User: How does a small protein grip a site that combines a strand's backbone hydrogen-bonding groups with greasy side chains and scattered charges? The target is a phospholipase from Planctomycetia, possibly a single domain of it.

Target sequence: MDVINGGTSVTSGPEAPGITNRDTSVVVRELFAHARKSVLVVGYAVYQGQRVFEALAKRMETFPDLNVQFFLNIPRPDRDKTSSEILISQFKQRFINTQWPVGCRLPEVYYDPRSVADDVPVRSSLHAKCVVVDTEHVFVSSANFTEAGQQRNIEVGLHINSEWLAERLVNHFRHLHANGLAVRAF

Starting 69-residue minibinder: QKTILQRFFAEAGVVGIIDIPESQAKSALQEILEILKTTTELSEEAKDNLRFSIRLLLEVIEKGEKEDQ

A model of the two together, with the target as the first chain:
């Protein structure tokens, strides 16, 4: 679906940002398919993402040393008294059954325990959705990675190429874990 | 269709990906601010992600300005 201006032209200048008219899920799948060292996925809700995560799971099978970490929200339903441990177990089963290819290696999944606590307001910094690949590629998008053909809203995705920013984001979320503000779910 | 915004909206209801090298963080920030000011059909989730992107771009800009001192 290329528009008539598909190249890096002199009219754009060397410093202008590039735009590609591509589906967000296509861009994310390409980032996953070419990951070599690490993938960080932040803030995405459990959704029908099995097709998008198939590329990542396949890459993880091909590259066993690929480090993949998800920082996700695990919400407590309103007035739900279920123990936090059971809510996390239910989330794990839902993730395995609906988001991840069967039998494939799982990523490390972290969550903010305050979001599951019975009476604590959610103060998670996991409202933003981003993907960081190889401590170099930062991708930010409002869209979930699902049936792109069913979503016709205006959506803007940003692909920021910055090792410095990518390292800051990776370090931020790893420090959340180191400081007990995010804990391993599975 | 000369600006990033014009190319982004060339197709109604189109999903666009903005590729931003570090050197173009200021230009990208200006385009995102314009999107937020002129586009009324964005969901609150899309607005939140654009605001997050602004924070990230400001950090990249601030880093570049410190390196110039």
């Amino acid at each position: 679906m290329d528009v008539i201006n598909g190249g890096t032209s002199v009219t754009s200048g060397p410093e202008a940002p590039g735009i590609t008219n591509r589906d967000t899920s296509v861009v994310v799948r390409e980032l996953f398919a070419h990951a070599r060292k690490s993938v960080l996925v932040v803030g995405y809700a459990v959704y029908q993402g099995q097709r998008v995560f198939e590329a990542l799971a396949k890459r993880m099978e091909t590259f066993p040393d690929l480090n993949v970490q998800f920082f996700l929200n695990i919400p407590r339903p309103d007035r739900d008294k279920t123990s936090s441990e059971i809510l996390i177990s239910q989330f794990k089963q839902r993730f395995i059954n609906t988001q991840w290819p069967v039998g494939c290696r799982l990523p490390e999944v972290y969550y903010d325990p305050r979001s599951v606590a019975d009476d604590v307001p959610v103060r998670s910094s996991l409202h933003a959705k981003c993907v960081v690949v190889d401590t170099e590629h930062v991708f930010v998008s409002s869209a979930n990675f699902t049936e792109a053909g069913q979503q016709r809203n205006i959506e803007v995705g940003l692909h920021i190429n910055s090792e410095w920013l990518a390292e800051r984001l990776v370090n931020h979320f790893r420090h959340l874990h180191a400081n007990g503000l995010a804990v391993r779910a599975f | 269709q000369k600006t990033i915004l014009q190319r982004f909206f060339a197709e109604a209801g189109v999903v666009g990906i903005i590729d931003i090298p570090e050197s173009q963080a200021k230009s990208a920030l200006q385009e995102i601010l314009e999107i937020l000011k002129t586009t009324t059909e964005l969901s609150e989730e899309a607005k939140d992600n654009l605001r997050f992107s602004i924070r990230l771009l400001l950090e990249v800009i601030e880093k570049g300005e410190k390196e110039d001192q």

Reply: It has to satisfy the polar groups it covers while fitting the nonpolar surface. This binder pairs its strand with the target's backbone around G157 and H159, and lays helices alongside. All structures and binding outcomes here are computed, with no experiment behind them.

User: The first candidate is S53->L, in the binder's third helix, where serine touches target L158. What happens?

Reply: Computed binding goes down. No reliable bound arrangement emerges, so leucine's contacts are unknown. It may be too bulky for this spot.

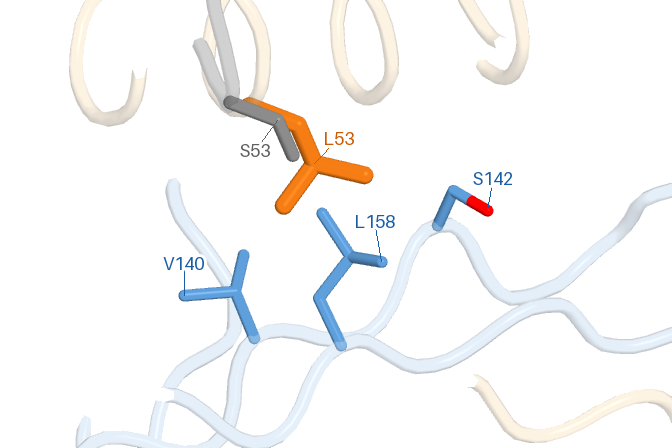
S53->L near target V140, S142 and L158, with the old side chain gray, the new one orange and target residues blue. These views use one predicted model apiece and draw its polar contacts as dashes; the text goes by what most predictions agree on, which may be fewer bonds.

User: What about S53->W, replacing the same serine beside target L158?

Reply: Predicted binding is much weaker, again without a trustworthy placement. Both larger residues do worse, the largest most, which suggests space is tight. The starting design remains the working design.

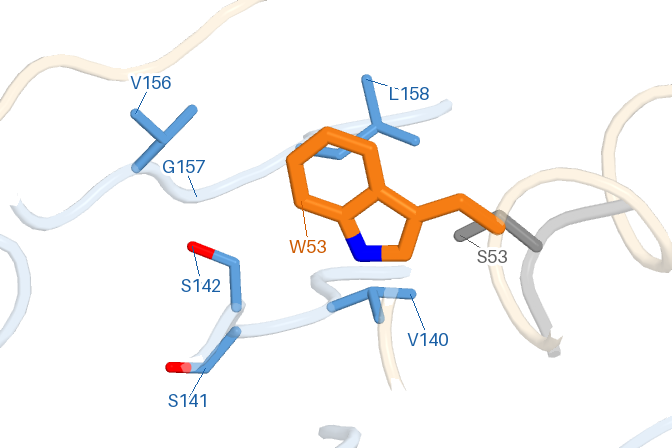
S53->W with target V140, S142 and L158.

User: R7->Q changes a first-helix arginine that has no lasting contact with the target.

Reply: It is predicted to be harmless, and is not kept. Glutamine finds no partner either. Binder N49 loses its hydrogen bond to the target's K129 backbone, apparently at little cost.

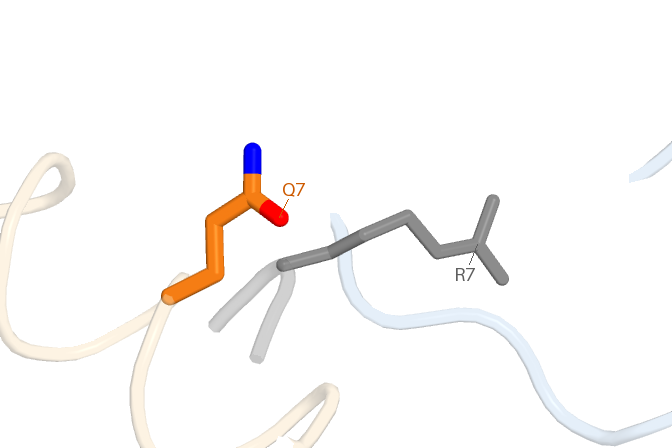
R7->Q, with the old binder overlaid on the new pose and no target residue close enough to draw.

User: K63->E reverses a charge in the third helix, where lysine lies against target W164.

Reply: Computed binding holds steady, so lysine stays. Glutamate also rests on W164, perhaps through its methylene groups, and binder E59 gains packing against target R168.

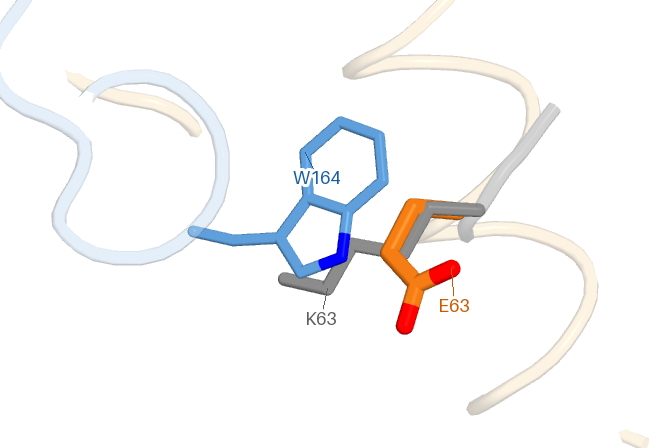
K63->E beside target W164.

User: And R7->S, shortening that unengaged arginine?

Reply: The predicted effect is neutral, and arginine remains. Serine makes no persistent contact, so this side chain seems to matter little in this arrangement.

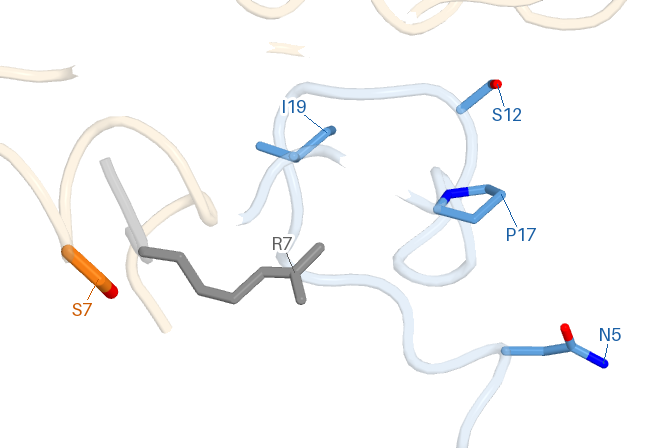
R7->S with target P17 and I19.

User: E45->S replaces a third-helix glutamate that forms a salt bridge with target K129.

Reply: Predicted binding is about the same, and the substitution is set aside. Serine only grazes target S142, and binder I18 loses contact with target V156. The salt bridge looks dispensable, possibly because water competes well for those charges.

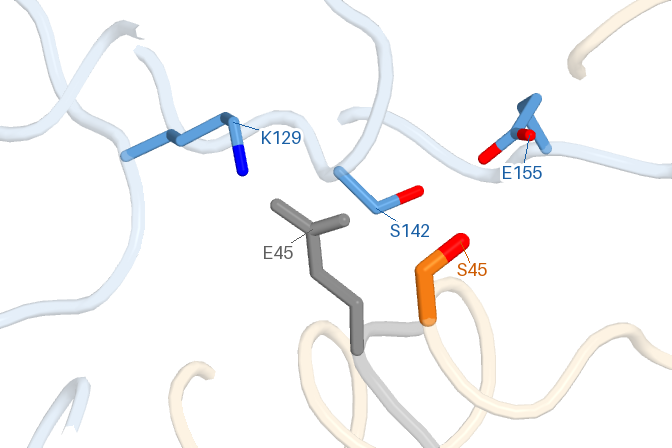
E45->S with target K129, S142 and E155.

User: In the first helix, F8->I replaces a ring that rests on target I19.

Reply: Computed binding hardly moves, so phenylalanine stays. Isoleucine brushes target I154 and V156, while binder I17 picks up target T24. An aromatic ring does not appear essential here.

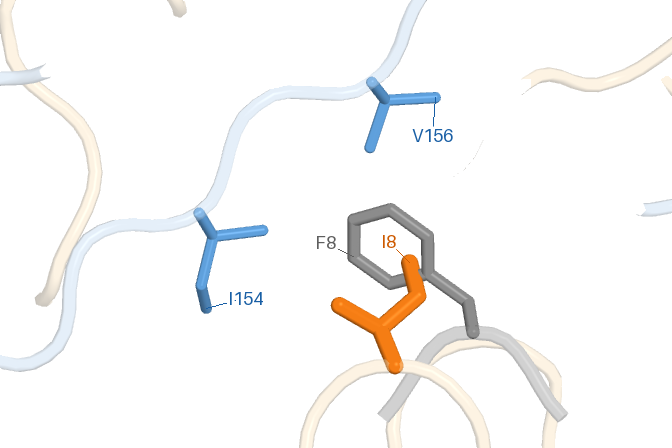
F8->I near target I154 and V156, with the old binder overlaid on the new pose.

User: F52->M changes the third-helix ring that sits against target A128, C130 and V140.

Reply: This is predicted to diminish binding and is dropped. No dependable complex is modelled. Flexible methionine may cover that patch less well than a broad, rigid ring.

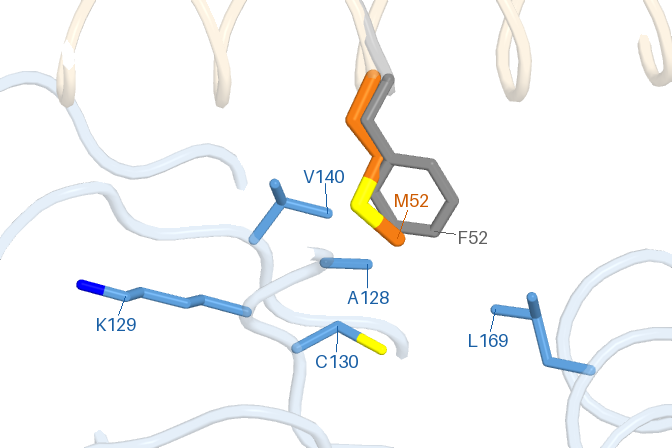
F52->M with target A128, C130 and V140.

User: E41->Q neutralizes a binder loop residue with no regular target partner.

Reply: Computed binding goes up, and this becomes the working design. Glutamine settles against target I154, and binder I17 gains target T24. A neutral amide is probably easier than a carboxylate to hold against a nonpolar side chain.

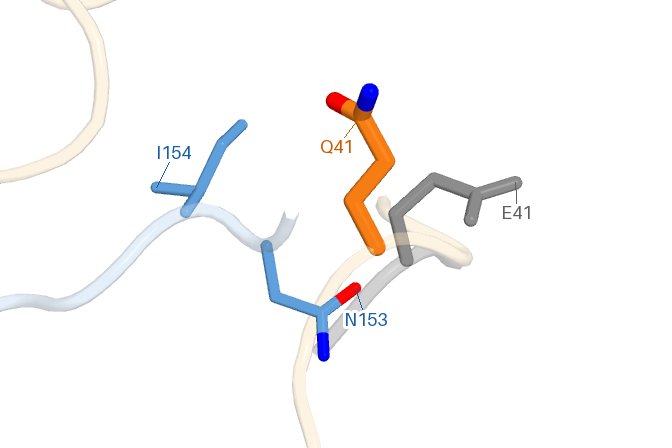
E41->Q with target N153 and I154.

User: Consider I18->V/E22->Q. Strand residue I18 touches target V156 and L158 and makes backbone hydrogen bonds with G157 and H159. E22, in the second helix, touches and hydrogen-bonds to target S162.

Reply: The predicted effect is strongly negative, so neither is kept. The binder has no convincing placement. Reduced strand packing or an altered S162 bond could be responsible, but the pair cannot be separated.

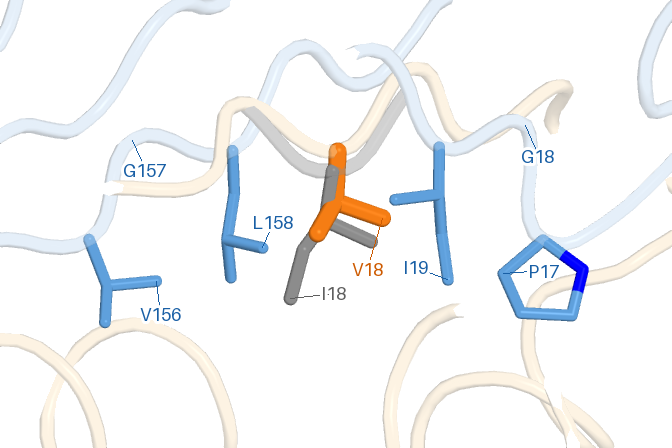
I18->V with target I19, V156 and L158.

User: V15->Q alters a binder strand residue that contacts target D23, T24 and E155.

Reply: Predicted binding is stronger, and Q15 joins Q41 in the working design. Glutamine still touches D23 and E155 and adds a hydrogen bond to E155, though its T24 contact goes, as does binder L50's with target V156. An amide donor plausibly suits these acidic neighbors better than valine.

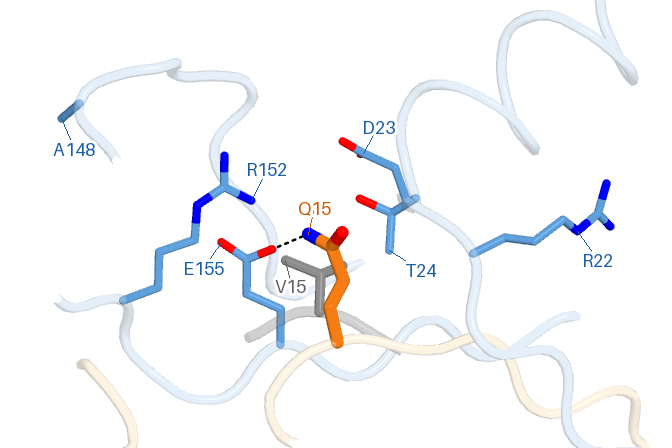
V15->Q with target D23, T24 and E155.

User: L56->M changes a third-helix leucine nestled against target L165 and L169.

Reply: It is predicted to be very harmful, and leucine stays. Methionine reaches the same leucines, and binder I17 gains target R22, so the contacts do not explain the drop. Leucine's branched shape may simply fit better.

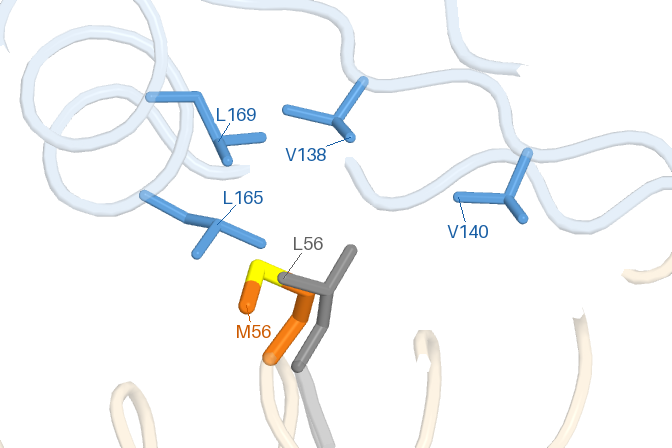
L56->M with target L165 and L169.

User: What does K63->E do now that Q15 and Q41 are present? Lysine still lies against target W164.

Reply: Computed binding goes down sharply, so it is rejected. Glutamate keeps the W164 contact, but the binder sits differently. That contact cannot explain why a previously neutral substitution now hurts; its effect seems to depend on the rest of the design.

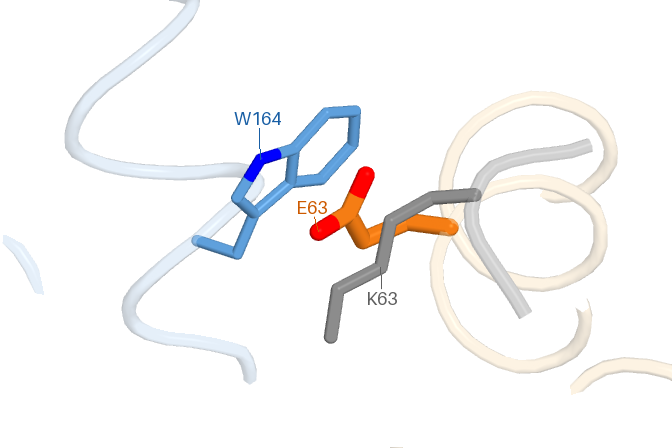
K63->E next to target W164.

User: Q24->K changes a second-helix glutamine that now only skims target A16 and P17.

Reply: Predicted binding is essentially unchanged, and glutamine stays. Lysine has no stable partner, and binder Q15 loses its packing with target E155. Position 24 appears peripheral.

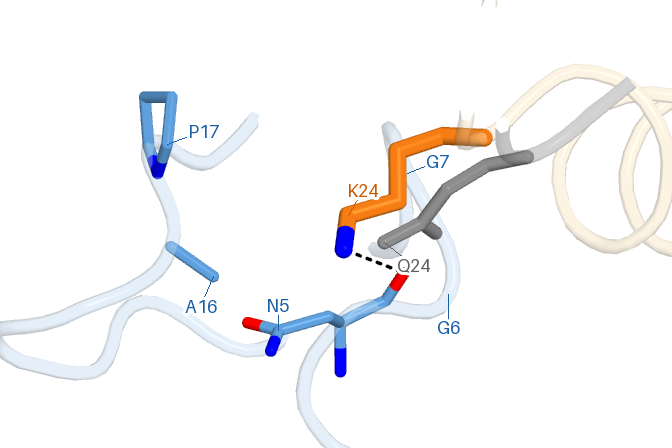
Q24->K with target A16 and P17.

User: I17->S is in the binder strand. Isoleucine contacts target T24, V27, F139 and G157, and its backbone hydrogen-bonds to T20.

Reply: This is predicted to diminish binding greatly and is discarded. Serine retains only G157, and its backbone bonds to target R22 instead. The binder moves, losing the E45 salt bridge to target K129 and E59's packing on target R168. A small hydroxyl side chain probably leaves the hydrophobic pocket underfilled.

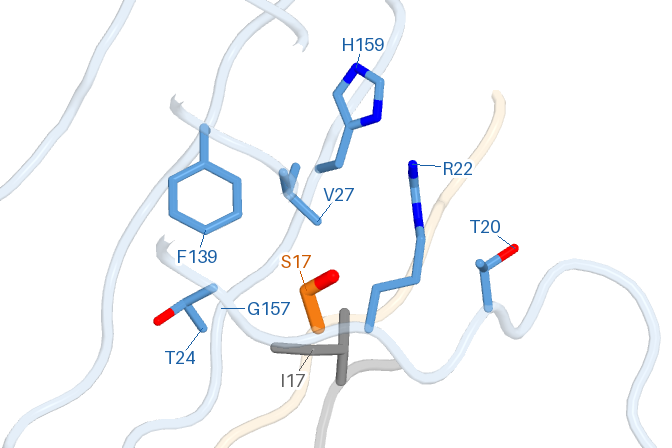
I17->S with target T24, V27, F139 and G157.

User: How about V14->T/I17->V? Loop residue V14 makes a backbone hydrogen bond with target E155, and I17 occupies that same pocket.

Reply: The pair is predicted to boost binding greatly and is carried forward. T14 preserves the backbone bond, and V17 preserves all of isoleucine's contacts. The binder repositions, bringing its E11, P21 and A25 against target I19, E15 and I160, respectively. It gives up I20's backbone bond to target N161, E45's salt bridge and F52's contact with target A128. Better overall seating may explain the gain, but neither substitution can be credited alone.

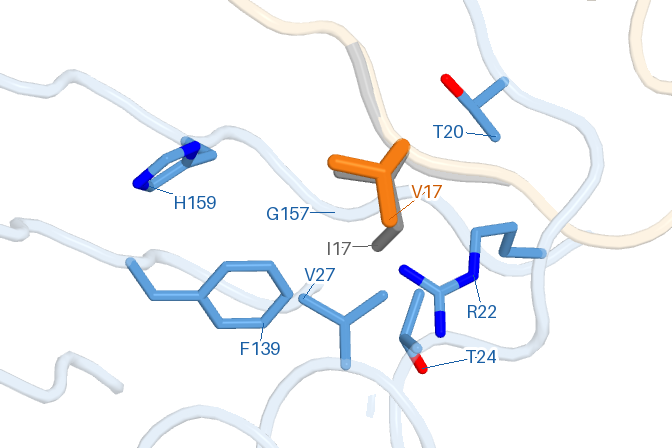
I17->V with target T24, V27, F139 and G157.

User: Which design is best overall?

Reply: The one carrying V14->T/V15->Q/I17->V/E41->Q. Its interface is modelled with confidence, and its predicted binding is far stronger than at the start.

Final sequence: QKTILQRFFAEAGTQGVIDIPESQAKSALQEILEILKTTTQLSEEAKDNLRFSIRLLLEVIEKGEKEDQ

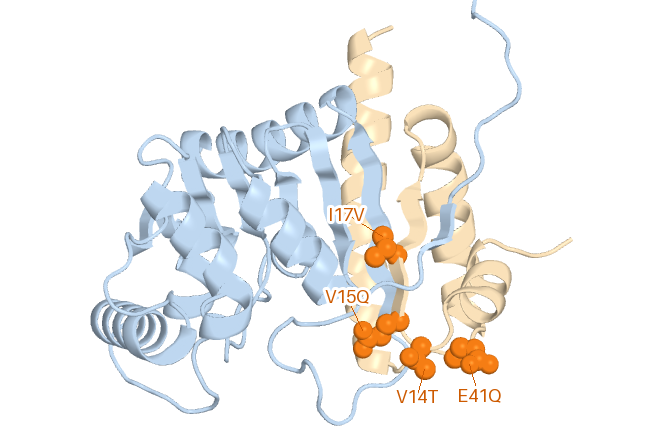
The final complex, with the target pale blue, the binder pale orange and side chains that differ from the start as orange spheres.

User: What does this target want from a binder?

Reply: The predictions favor a strand, binder residues 16 to 20, hydrogen-bonded to the target backbone at G18, T20, R22, E155, G157 and H159. They favor a branched nonpolar residue at binder 17, facing target V27 and F139, and retaining I18 and I20 over target L158. Nearby, glutamine is preferred at binder 15 and 41, although the E155 side-chain bond and I154 contact they first made do not persist in the final model. Threonine at 14 is supported only together with V17.

The third helix supplies the other hydrophobic surface, with binder L56, L57, V60 and I61 covering the region of target W164, L165 and L169. There the predictions favor small serine at 53, phenylalanine at 52 and leucine at 56. Binder positions 7, 8, 24 and 45 tolerated the substitutions tried, though before the binder's final repositioning.

The predictions argue against bulk at 53, methionine at 52 or 56, serine at 17, I18->V/E22->Q together, and glutamate at 63 once Q15 and Q41 are present.